The starting design was an 86-residue minibinder against a metalloregulator of the ArsR/SmtB transcription factor family, from Pseudomonadota. It sat with its second helix across the target and its first and third helices holding on at either side. All the structures and binding outcomes described here came from computation, and none was measured.

The target sequence: MAENAAQAAAFLKALSHQGRLMILCHLSNGERSVGELEGLLDMRQAAVSQMLARLREEGFVTNRRDGKVIYYRLKDENVSQVIGLLYKLFCEGQPAG

The starting binder sequence: HNPNEPLTEAEIEARIQRIFEMGVEIYREYEAEGITYLTEEQLEVFFEFTYDRVAEPLSEANADVLFEAGLERFKEMMRAYLAARQ

Modelled complex:
């Protein structure tokens, strides 16, 4: 079962970047437009653009165009389930105060 | 007052130029970090972010016309810009 462990390790390694993980967490609740992602992250536009392009190239997110709006979403169910759990543990339970 | 009126050719061109200028601003941050080329995906993401802001006040019909006229034009302009800097 070394092959399964290697696949899991690669998956986790790809997720072990704070900025990319934040993007994935925001997408765990559904599709987001590029404008929504920029606003939610409160980061420089260049940084968000770079991370999104890399996530798209690495196969963690995909996009679609719906008229004038471009939406991003998590690429597959495995990503969605892992990120959804992390969101629940760290983001959803976070009190404002 | 008329977001429903079709954009003229001059209005389309002005918006494409603004999108290009915003794309250059994003690229300058990449360049400051040592990145000197952009992939097709990076060019598309640049367009998506800049287009989103320019298209926001437009009707869907005008925004669609801008997207169709602007995407390939933006990539050509950015590629030319990058080539001149190489």
């Amino acid at each position: 079962m070394a092959e399964n462990a290697a696949q899991a390790a690669a998956f986790l390694k790809a997720l072990s970047h704070q900025g990319r993980l934040m993007i994935l967490c925001h997408l765990s609740n559904g599709e987001r437009s590029v404008g929504e992602l920029e606003g939610l992250l409160d980061m420089r536009q260049a940084a968000v653009s770079q991370m999104l392009a890399r996530l798209r190239e690495e196969g963690f997110v995909t996009n679609r165009r719906d008229g004038k709006v471009i939406y991003y979403r998590l690429k597959d169910e495995n990503v969605s389930q892992v990120i959804g759990l992390l969101y629940k543990l760290f983001c959803e339970g976070q009190p404002a105060g | 007052h008329n977001p429903n009126e079709p954009l003229t050719e001059a209005e389309i061109e002005a918006r494409i130029q603004r999108i290009f200028e915003m794309g250059v601003e994003i690229y300058r941050e990449y360049e400051a970090e040592g990145i000197t080329y952009l992939t097709e995906e990076q060019l598309e993401v640049f367009f998506e972010f800049t287009y989103d802001r320019v298209a926001e006040p437009l009707s869907e019909a005008n925004a669609d016309v801008l997207f169709e006229a602007g995407l390939e034009r933006f990539k050509e302009m950015m590629r030319a810009y990058l080539a001149a800097r190489q």

In the middle of the interface, the binder's Val45 and Phe49 lay against a helical surface that included target Val34, Val48, Ser49, Leu52 and Ala53. Around them were charged pairs: binder Glu41, Glu44 and Glu48 gathered at target Arg56, and binder Arg53 met target Glu38. The first helix covered target Ala46 and its neighbors, while the third reached a strand and loop bearing target Arg65 and Lys68. Each variant was made from the running best and compared with it.

The first variant combined Q42V and Y51F, both in the second helix, and was predicted to boost binding. Val42 rested on target Ala53, as the glutamine had. Tyr51 had only grazed target Lys68, whereas Phe51 settled against both Lys68 and Ile70, perhaps because a ring without a hydroxyl better suited their nonpolar carbons. Binder Glu29 and Tyr30 also gained hydrogen bonds to the backbone of target Ala46. The credit could not be divided, and both edits were carried forward.

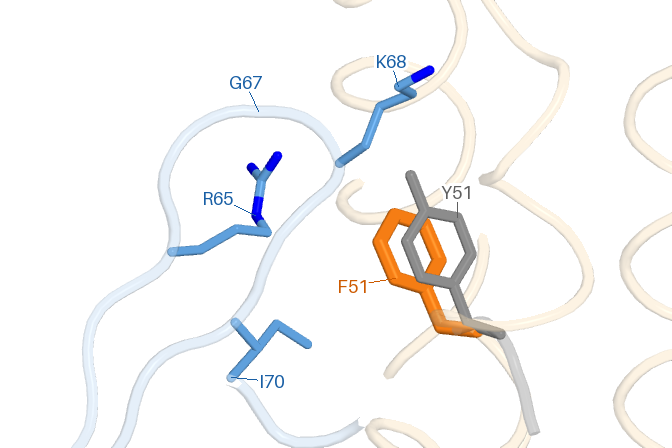
Y51F beside target Lys68 and Ile70, with the old side chain in gray, the new one in orange and target residues in blue. In every panel, a dashed line is a polar contact in that particular model; a bond that most other predictions lack is treated as absent in the text.

Next came D64S, in the third helix, which was predicted to be tolerated. Asp64 had formed a salt bridge with target Arg65, and serine offered a hydrogen bond instead. A neutral polar partner apparently sufficed there, but brought no advantage, so the running best kept its aspartate.

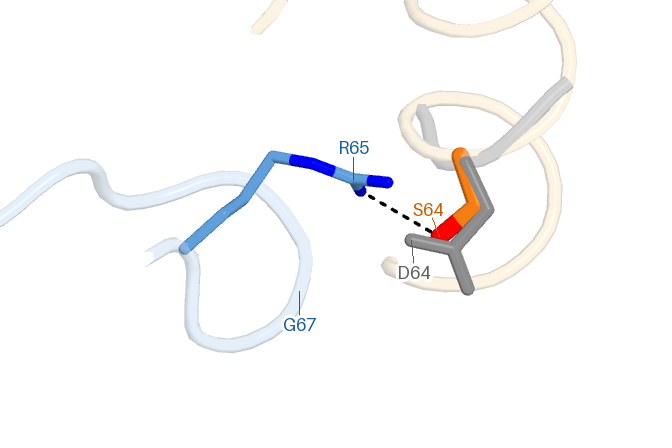
D64S near target Arg65 and Gly67.

One turn along, F67Y left predicted binding about the same. Either ring leaned on target Arg65, and the added hydroxyl found no new partner. Phe67 stayed.

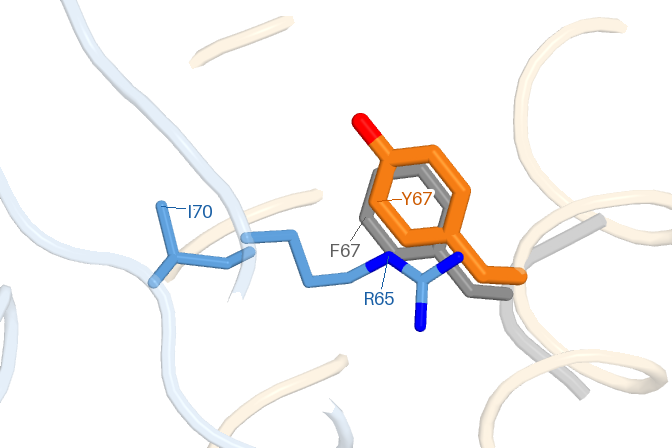
F67Y with target Arg65 and Ile70.

Pairing E29Q in the first helix with E48S in the second produced a large predicted loss. Glu29 had touched target Ala46 and hydrogen-bonded to its backbone. Glu48 had tied together a target helix and sheet, making a salt bridge to Arg56 and hydrogen bonds to Asn63 and Tyr72 while lying against Ile70. The variant could not be placed reliably on the target. Serine was plausibly too short for that network, although either edit could have contributed.

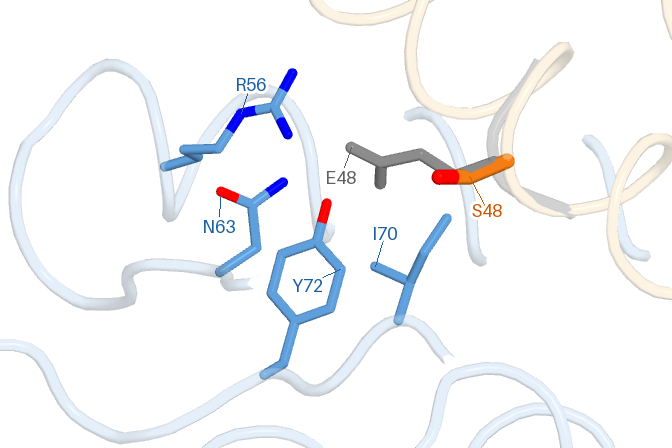
E48S, with the variant laid onto the earlier design's pose, among target Arg56, Asn63, Ile70 and Tyr72.

E33D with E48N was computed to be strongly unfavorable. Glu33, in the first helix, had paired with target Arg44, and aspartate kept that charge on a shorter arm. Asparagine at binder position 48 could still form hydrogen bonds, but lacked both the reach and the charge that glutamate had offered target Arg56. No dependable binding arrangement emerged, and with a second edit present, the loss of Glu48 remained only a suspect.

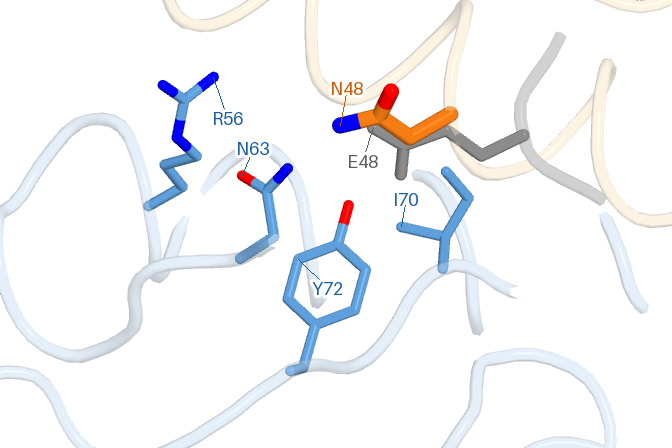
E48N facing target Arg56, Asn63, Ile70 and Tyr72.

The neighboring edits E48Y and F49Y were predicted to diminish binding sharply. Phe49 had nestled among target Val34, Glu38, Gln45, Val48 and Leu52. One edit added a hydroxyl to this largely nonpolar contact, and the other put a bulky neutral ring where a carboxylate had met target Arg56. Either might have disrupted the fit, but the modelled complex was too uncertain to show how.

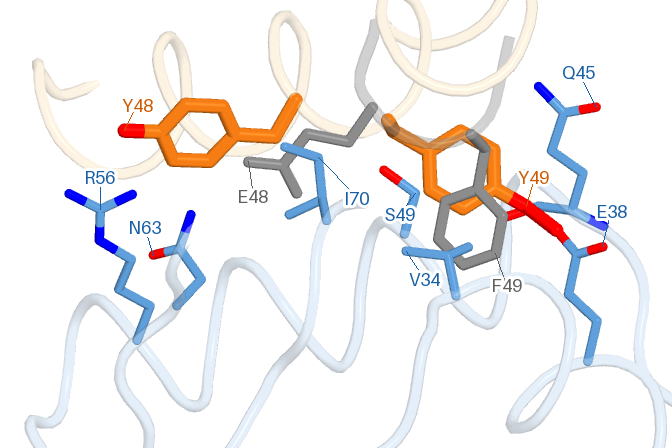
F49Y and E48Y, with target residues including Val34, Gln45, Arg56 and Asn63.

R53N, further along the second helix, was inferior by the score. Arg53 had made a salt bridge with target Glu38 and a hydrogen bond with target Gln45, while the short, neutral asparagine merely brushed Gln45. Binder Tyr30 also lost its hold on target Ala46. The position seemed to call for a long, positive side chain that could reach the target's acid.

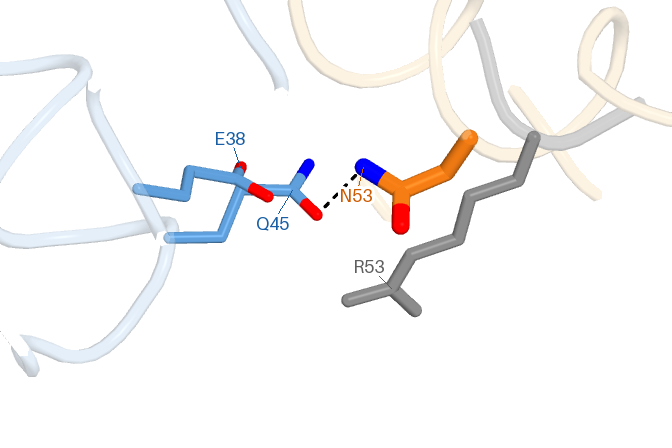
R53N opposite target Glu38 and Gln45.

Combining E41A with V42Q, which restored the original glutamine, gave a predicted loss. Glu41 had touched target Ala53 and Glu57 and paired with Arg56, and alanine retained only the Glu57 contact. Gln42 still lay on target Ala53. The cost may have come from the smaller surface at position 41, the more polar side chain at 42, or both.

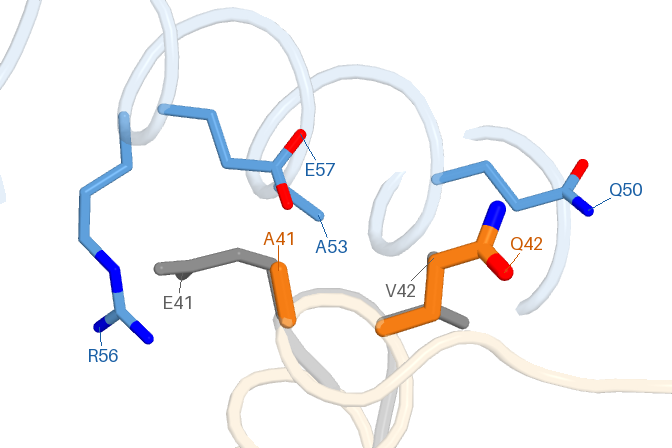
E41A and V42Q along target Gln50, Ala53, Arg56 and Glu57.

In the third helix, E60N was predicted to be advantageous. Glu60 had hydrogen-bonded to the backbone of target Lys68, and asparagine kept that bond while also fitting against target Gly67. Glycine leaves a loop's backbone exposed, and a compact neutral amide may have been easier to seat there than a longer, charged group. Although binder Tyr30 lost its hydrogen bond to target Ala46, and binder Glu41 its contact with target Ala53, this became the running best.

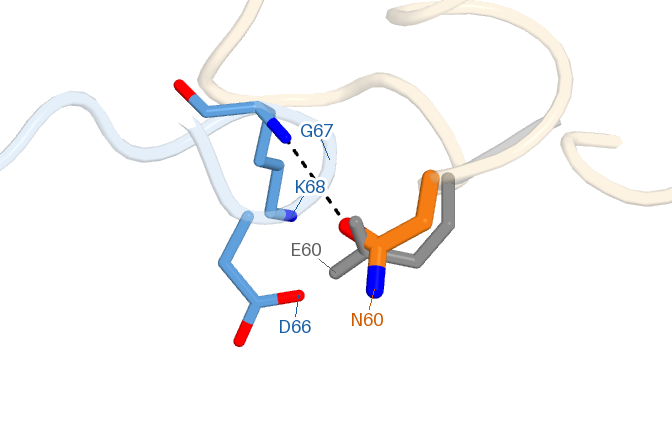
E60N beside target Asp66, Gly67 and Lys68.

Back at the center, F49R was predicted to be severely damaging. The phenyl ring had covered target Val34, Val48 and Leu52, and with arginine the binder found no trustworthy placement. Target Glu38 was nearby as a possible partner, but burying a charge against those nonpolar side chains probably cost more than any pairing could repay.

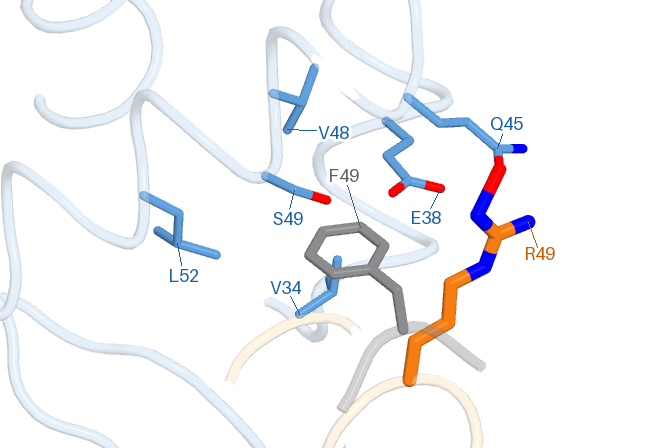
F49R amid target Val34, Glu38, Val48 and Leu52.

The variant carrying D52F and N60Y was far inferior by the score. Asp52, in the second helix, had rested on target Val34, and Asn60 had fitted the target loop at Gly67 and Lys68. Two small polar residues thus became large aromatics. Crowding was a reasonable guess, but without a reliable complex it could not be traced to either site.

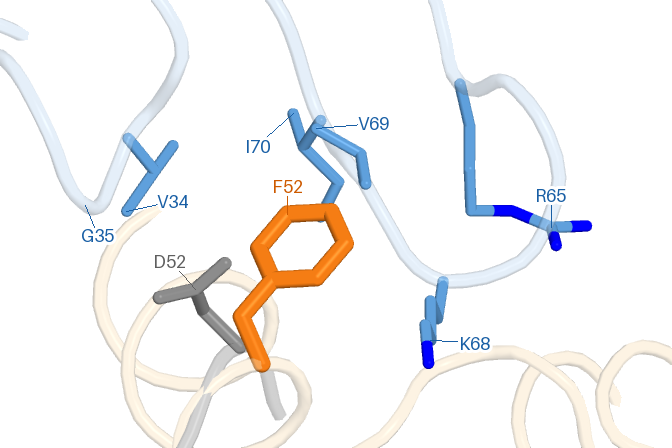
D52F, with the variant laid onto the earlier design's pose, near target Val34, Lys68, Val69 and Ile70.

D64F was computed to be unfavorable. The ring lay against target Arg65 in place of the salt bridge, and binder Phe51 lost contact with target Lys68. Since serine had been tolerated here, the comparison suggested that this arginine was better served by a polar partner than by nonpolar bulk.

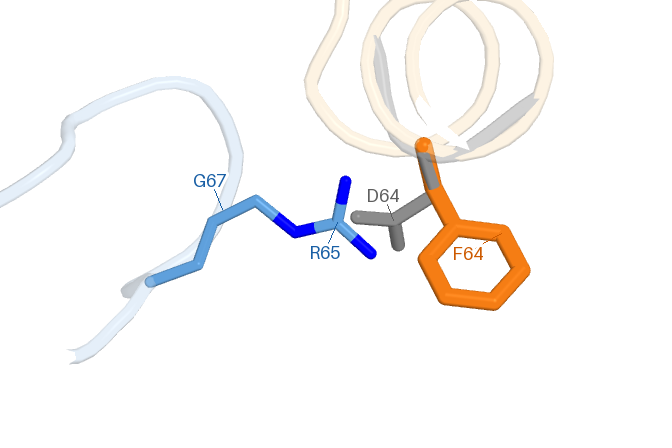
D64F next to target Arg65 and Gly67.

Together, E41K and F46R were predicted to be roughly neutral. Lys41 touched target Ala53, Arg56 and Glu57, but replaced the salt bridge to Arg56 with two like charges close together. Phe46 had simply leaned on target Ser49, whereas Arg46 hydrogen-bonded to that serine and to the backbone of target Ala46. The new bonds may have offset the repulsion, or neither change may have mattered much. Neither was kept.

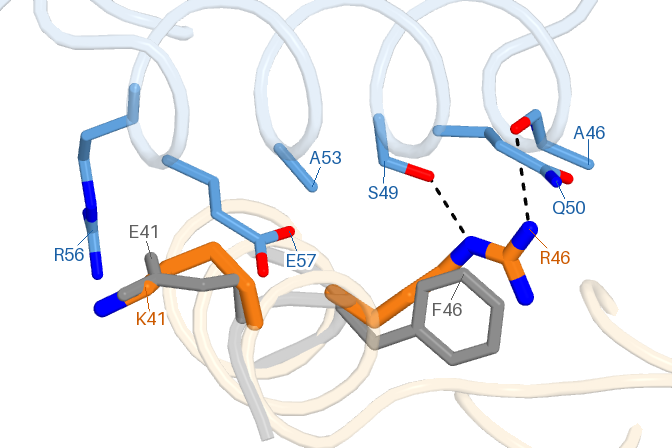
E41K and F46R across from target Ala46, Ser49, Arg56 and Glu57.

A large predicted loss came with the pair R53Y and D64H. Tyr53 gave up the salt bridge to target Glu38 and found no lasting contact, while His64 held target Arg65 by a hydrogen bond in place of a salt bridge. Binder Glu29 also slipped off target Arg44, and binder Phe51 off target Ile70. The earlier single edits pointed toward position 53, though the histidine could not be cleared.

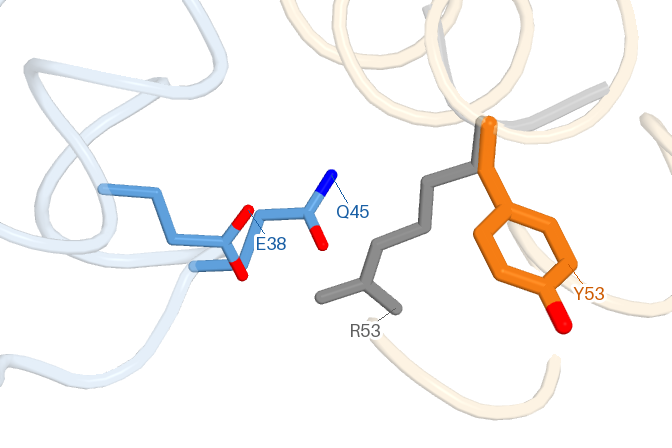
R53Y with target Glu38 and Gln45.

F49R with R53A was computed to be highly unfavorable, and the binder's position could not be resolved. The edits removed both the ring that had covered target Val48 and Leu52 and the salt bridge to target Glu38. Taking away the neighboring positive charge evidently did not rescue arginine at position 49.

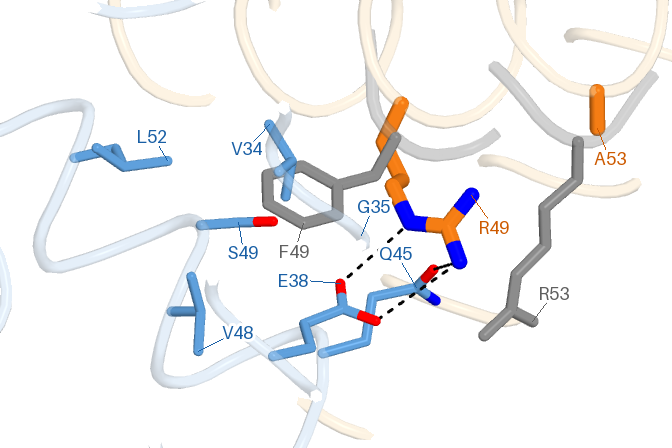
F49R and R53A around target Val34, Glu38, Gln45 and Leu52.

F49H and D64E together were predicted to diminish binding greatly. Histidine offered a smaller, more polar ring to the patch around target Val48, while glutamate preserved the charge that had paired with target Arg65 but lengthened its arm. Chemistry made the histidine the likelier cause, though there was no credible bound structure to confirm it.

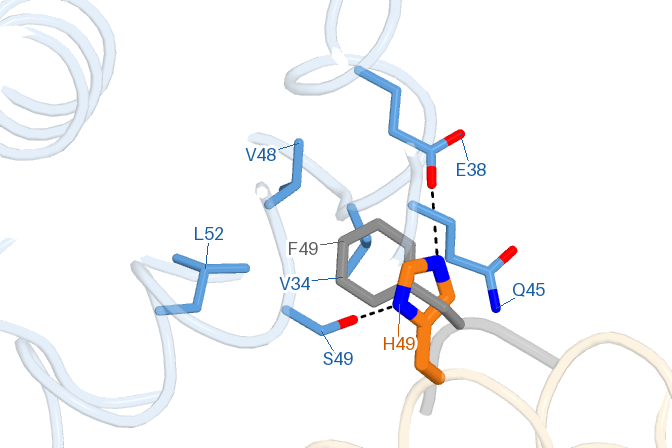
F49H among target Val34, Val48, Ser49 and Leu52.

In the first helix, E29G alone brought a large predicted loss. Glu29 had lain against target Arg44 and Ala46 and hydrogen-bonded to the latter's backbone. Glycine scarcely reached Arg44, and across the interface binder Asn60 lost its bond to target Lys68. Besides removing the side chain, glycine may have loosened the helix.

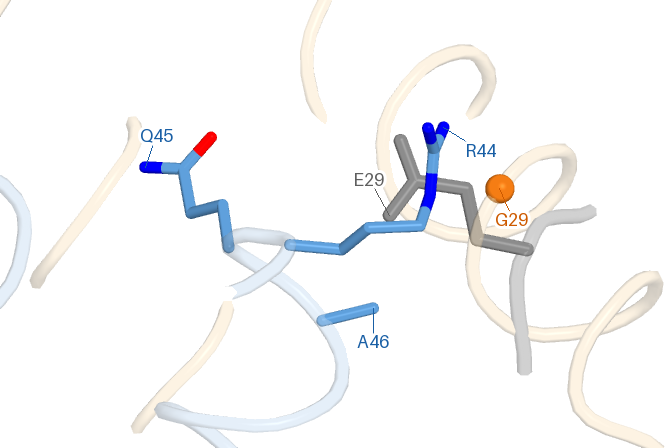
E29G beside target Arg44, Gln45 and Ala46.

F46I with F49M was superior by the score. Ile46 only skimmed target Ser49, where the ring had rested. Met49 kept target Glu38, Gln45 and Val48, gave up Val34 and Leu52, and picked up Ser49. Binder Tyr30 meanwhile gained hydrogen bonds to target Ser49 and the backbone of Gln50. Exchanging two rigid rings for slimmer nonpolar side chains may have let the helices settle more comfortably. Neither edit was tested alone, and both entered the running best.

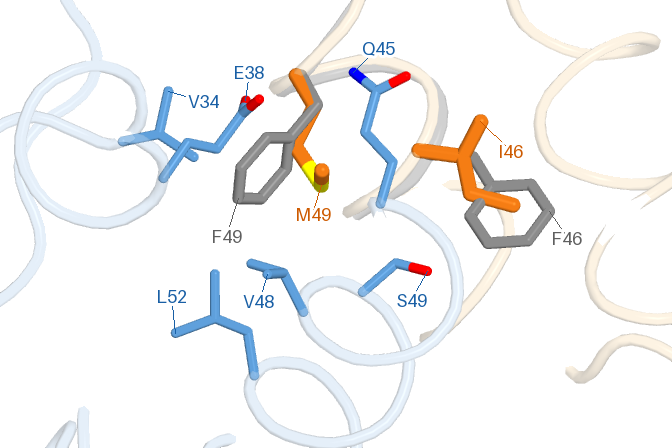
F49M and F46I with target Glu38, Gln45, Val48 and Ser49.

Y30F with D52M was predicted to be very damaging. Phe30 still covered target Ala46, Ser49 and Gln50, but without the hydroxyl its hydrogen bonds were gone. Met52 reached beyond target Val34 to Val69 and Ile70, while binder Asn60 lost its bond to target Lys68. Added nonpolar contact apparently did not make up for the lost polar bonds, though the two edits' shares were unknown.

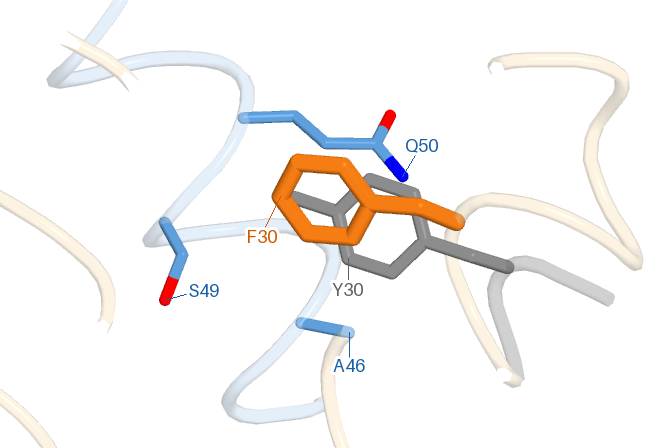
Y30F against target Ala46, Ser49 and Gln50.

The best design overall therefore carried Q42V, F46I, F49M, Y51F and E60N. It was far superior to the start by the score, and its interface was predicted with confidence.

Its sequence: HNPNEPLTEAEIEARIQRIFEMGVEIYREYEAEGITYLTEEVLEVIFEMTFDRVAEPLSNANADVLFEAGLERFKEMMRAYLAARQ

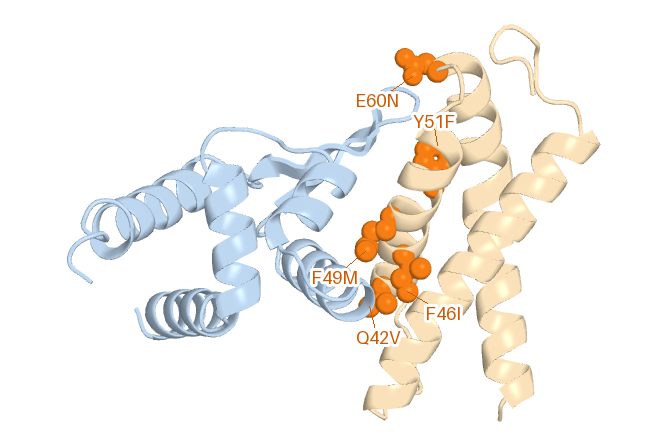
The whole final complex, with the target in pale blue, the binder in pale orange and the side chains that differ from the start as orange spheres.

So what did this target want from a binder? The predictions favored a nonpolar center on the second helix, with Val45 and Met49 over the target helix running from Gln45 to Ala53. Methionine at binder position 49, accompanied by Ile46, ranked best, so an aromatic ring was not required. Val42 on target Ala53 and Phe51 on target Lys68 and Ile70 were likewise favored as a pair.

Around that center, the predictions favored polar side chains with the reach to meet particular partners: binder Glu48 for target Arg56, Asn63 and Tyr72, and binder Arg53, which had paired with target Glu38 in earlier designs, although that bridge was not among the final contacts. On one flank they favored binder Glu29 and Tyr30, hydrogen-bonding to the target around Ala46 and Ser49. On the other they favored a compact Asn60 against target Gly67 and Lys68, and aspartate or serine at binder position 64 for target Arg65.

The single edits argued against arginine at binder position 49, glycine at 29, asparagine at 53 and phenylalanine at 64. Less directly, because the evidence came from pairs, the predictions also discouraged replacing Glu48, putting polar rings at 49, removing the Tyr30 hydroxyl and adding bulk at 52 or 60.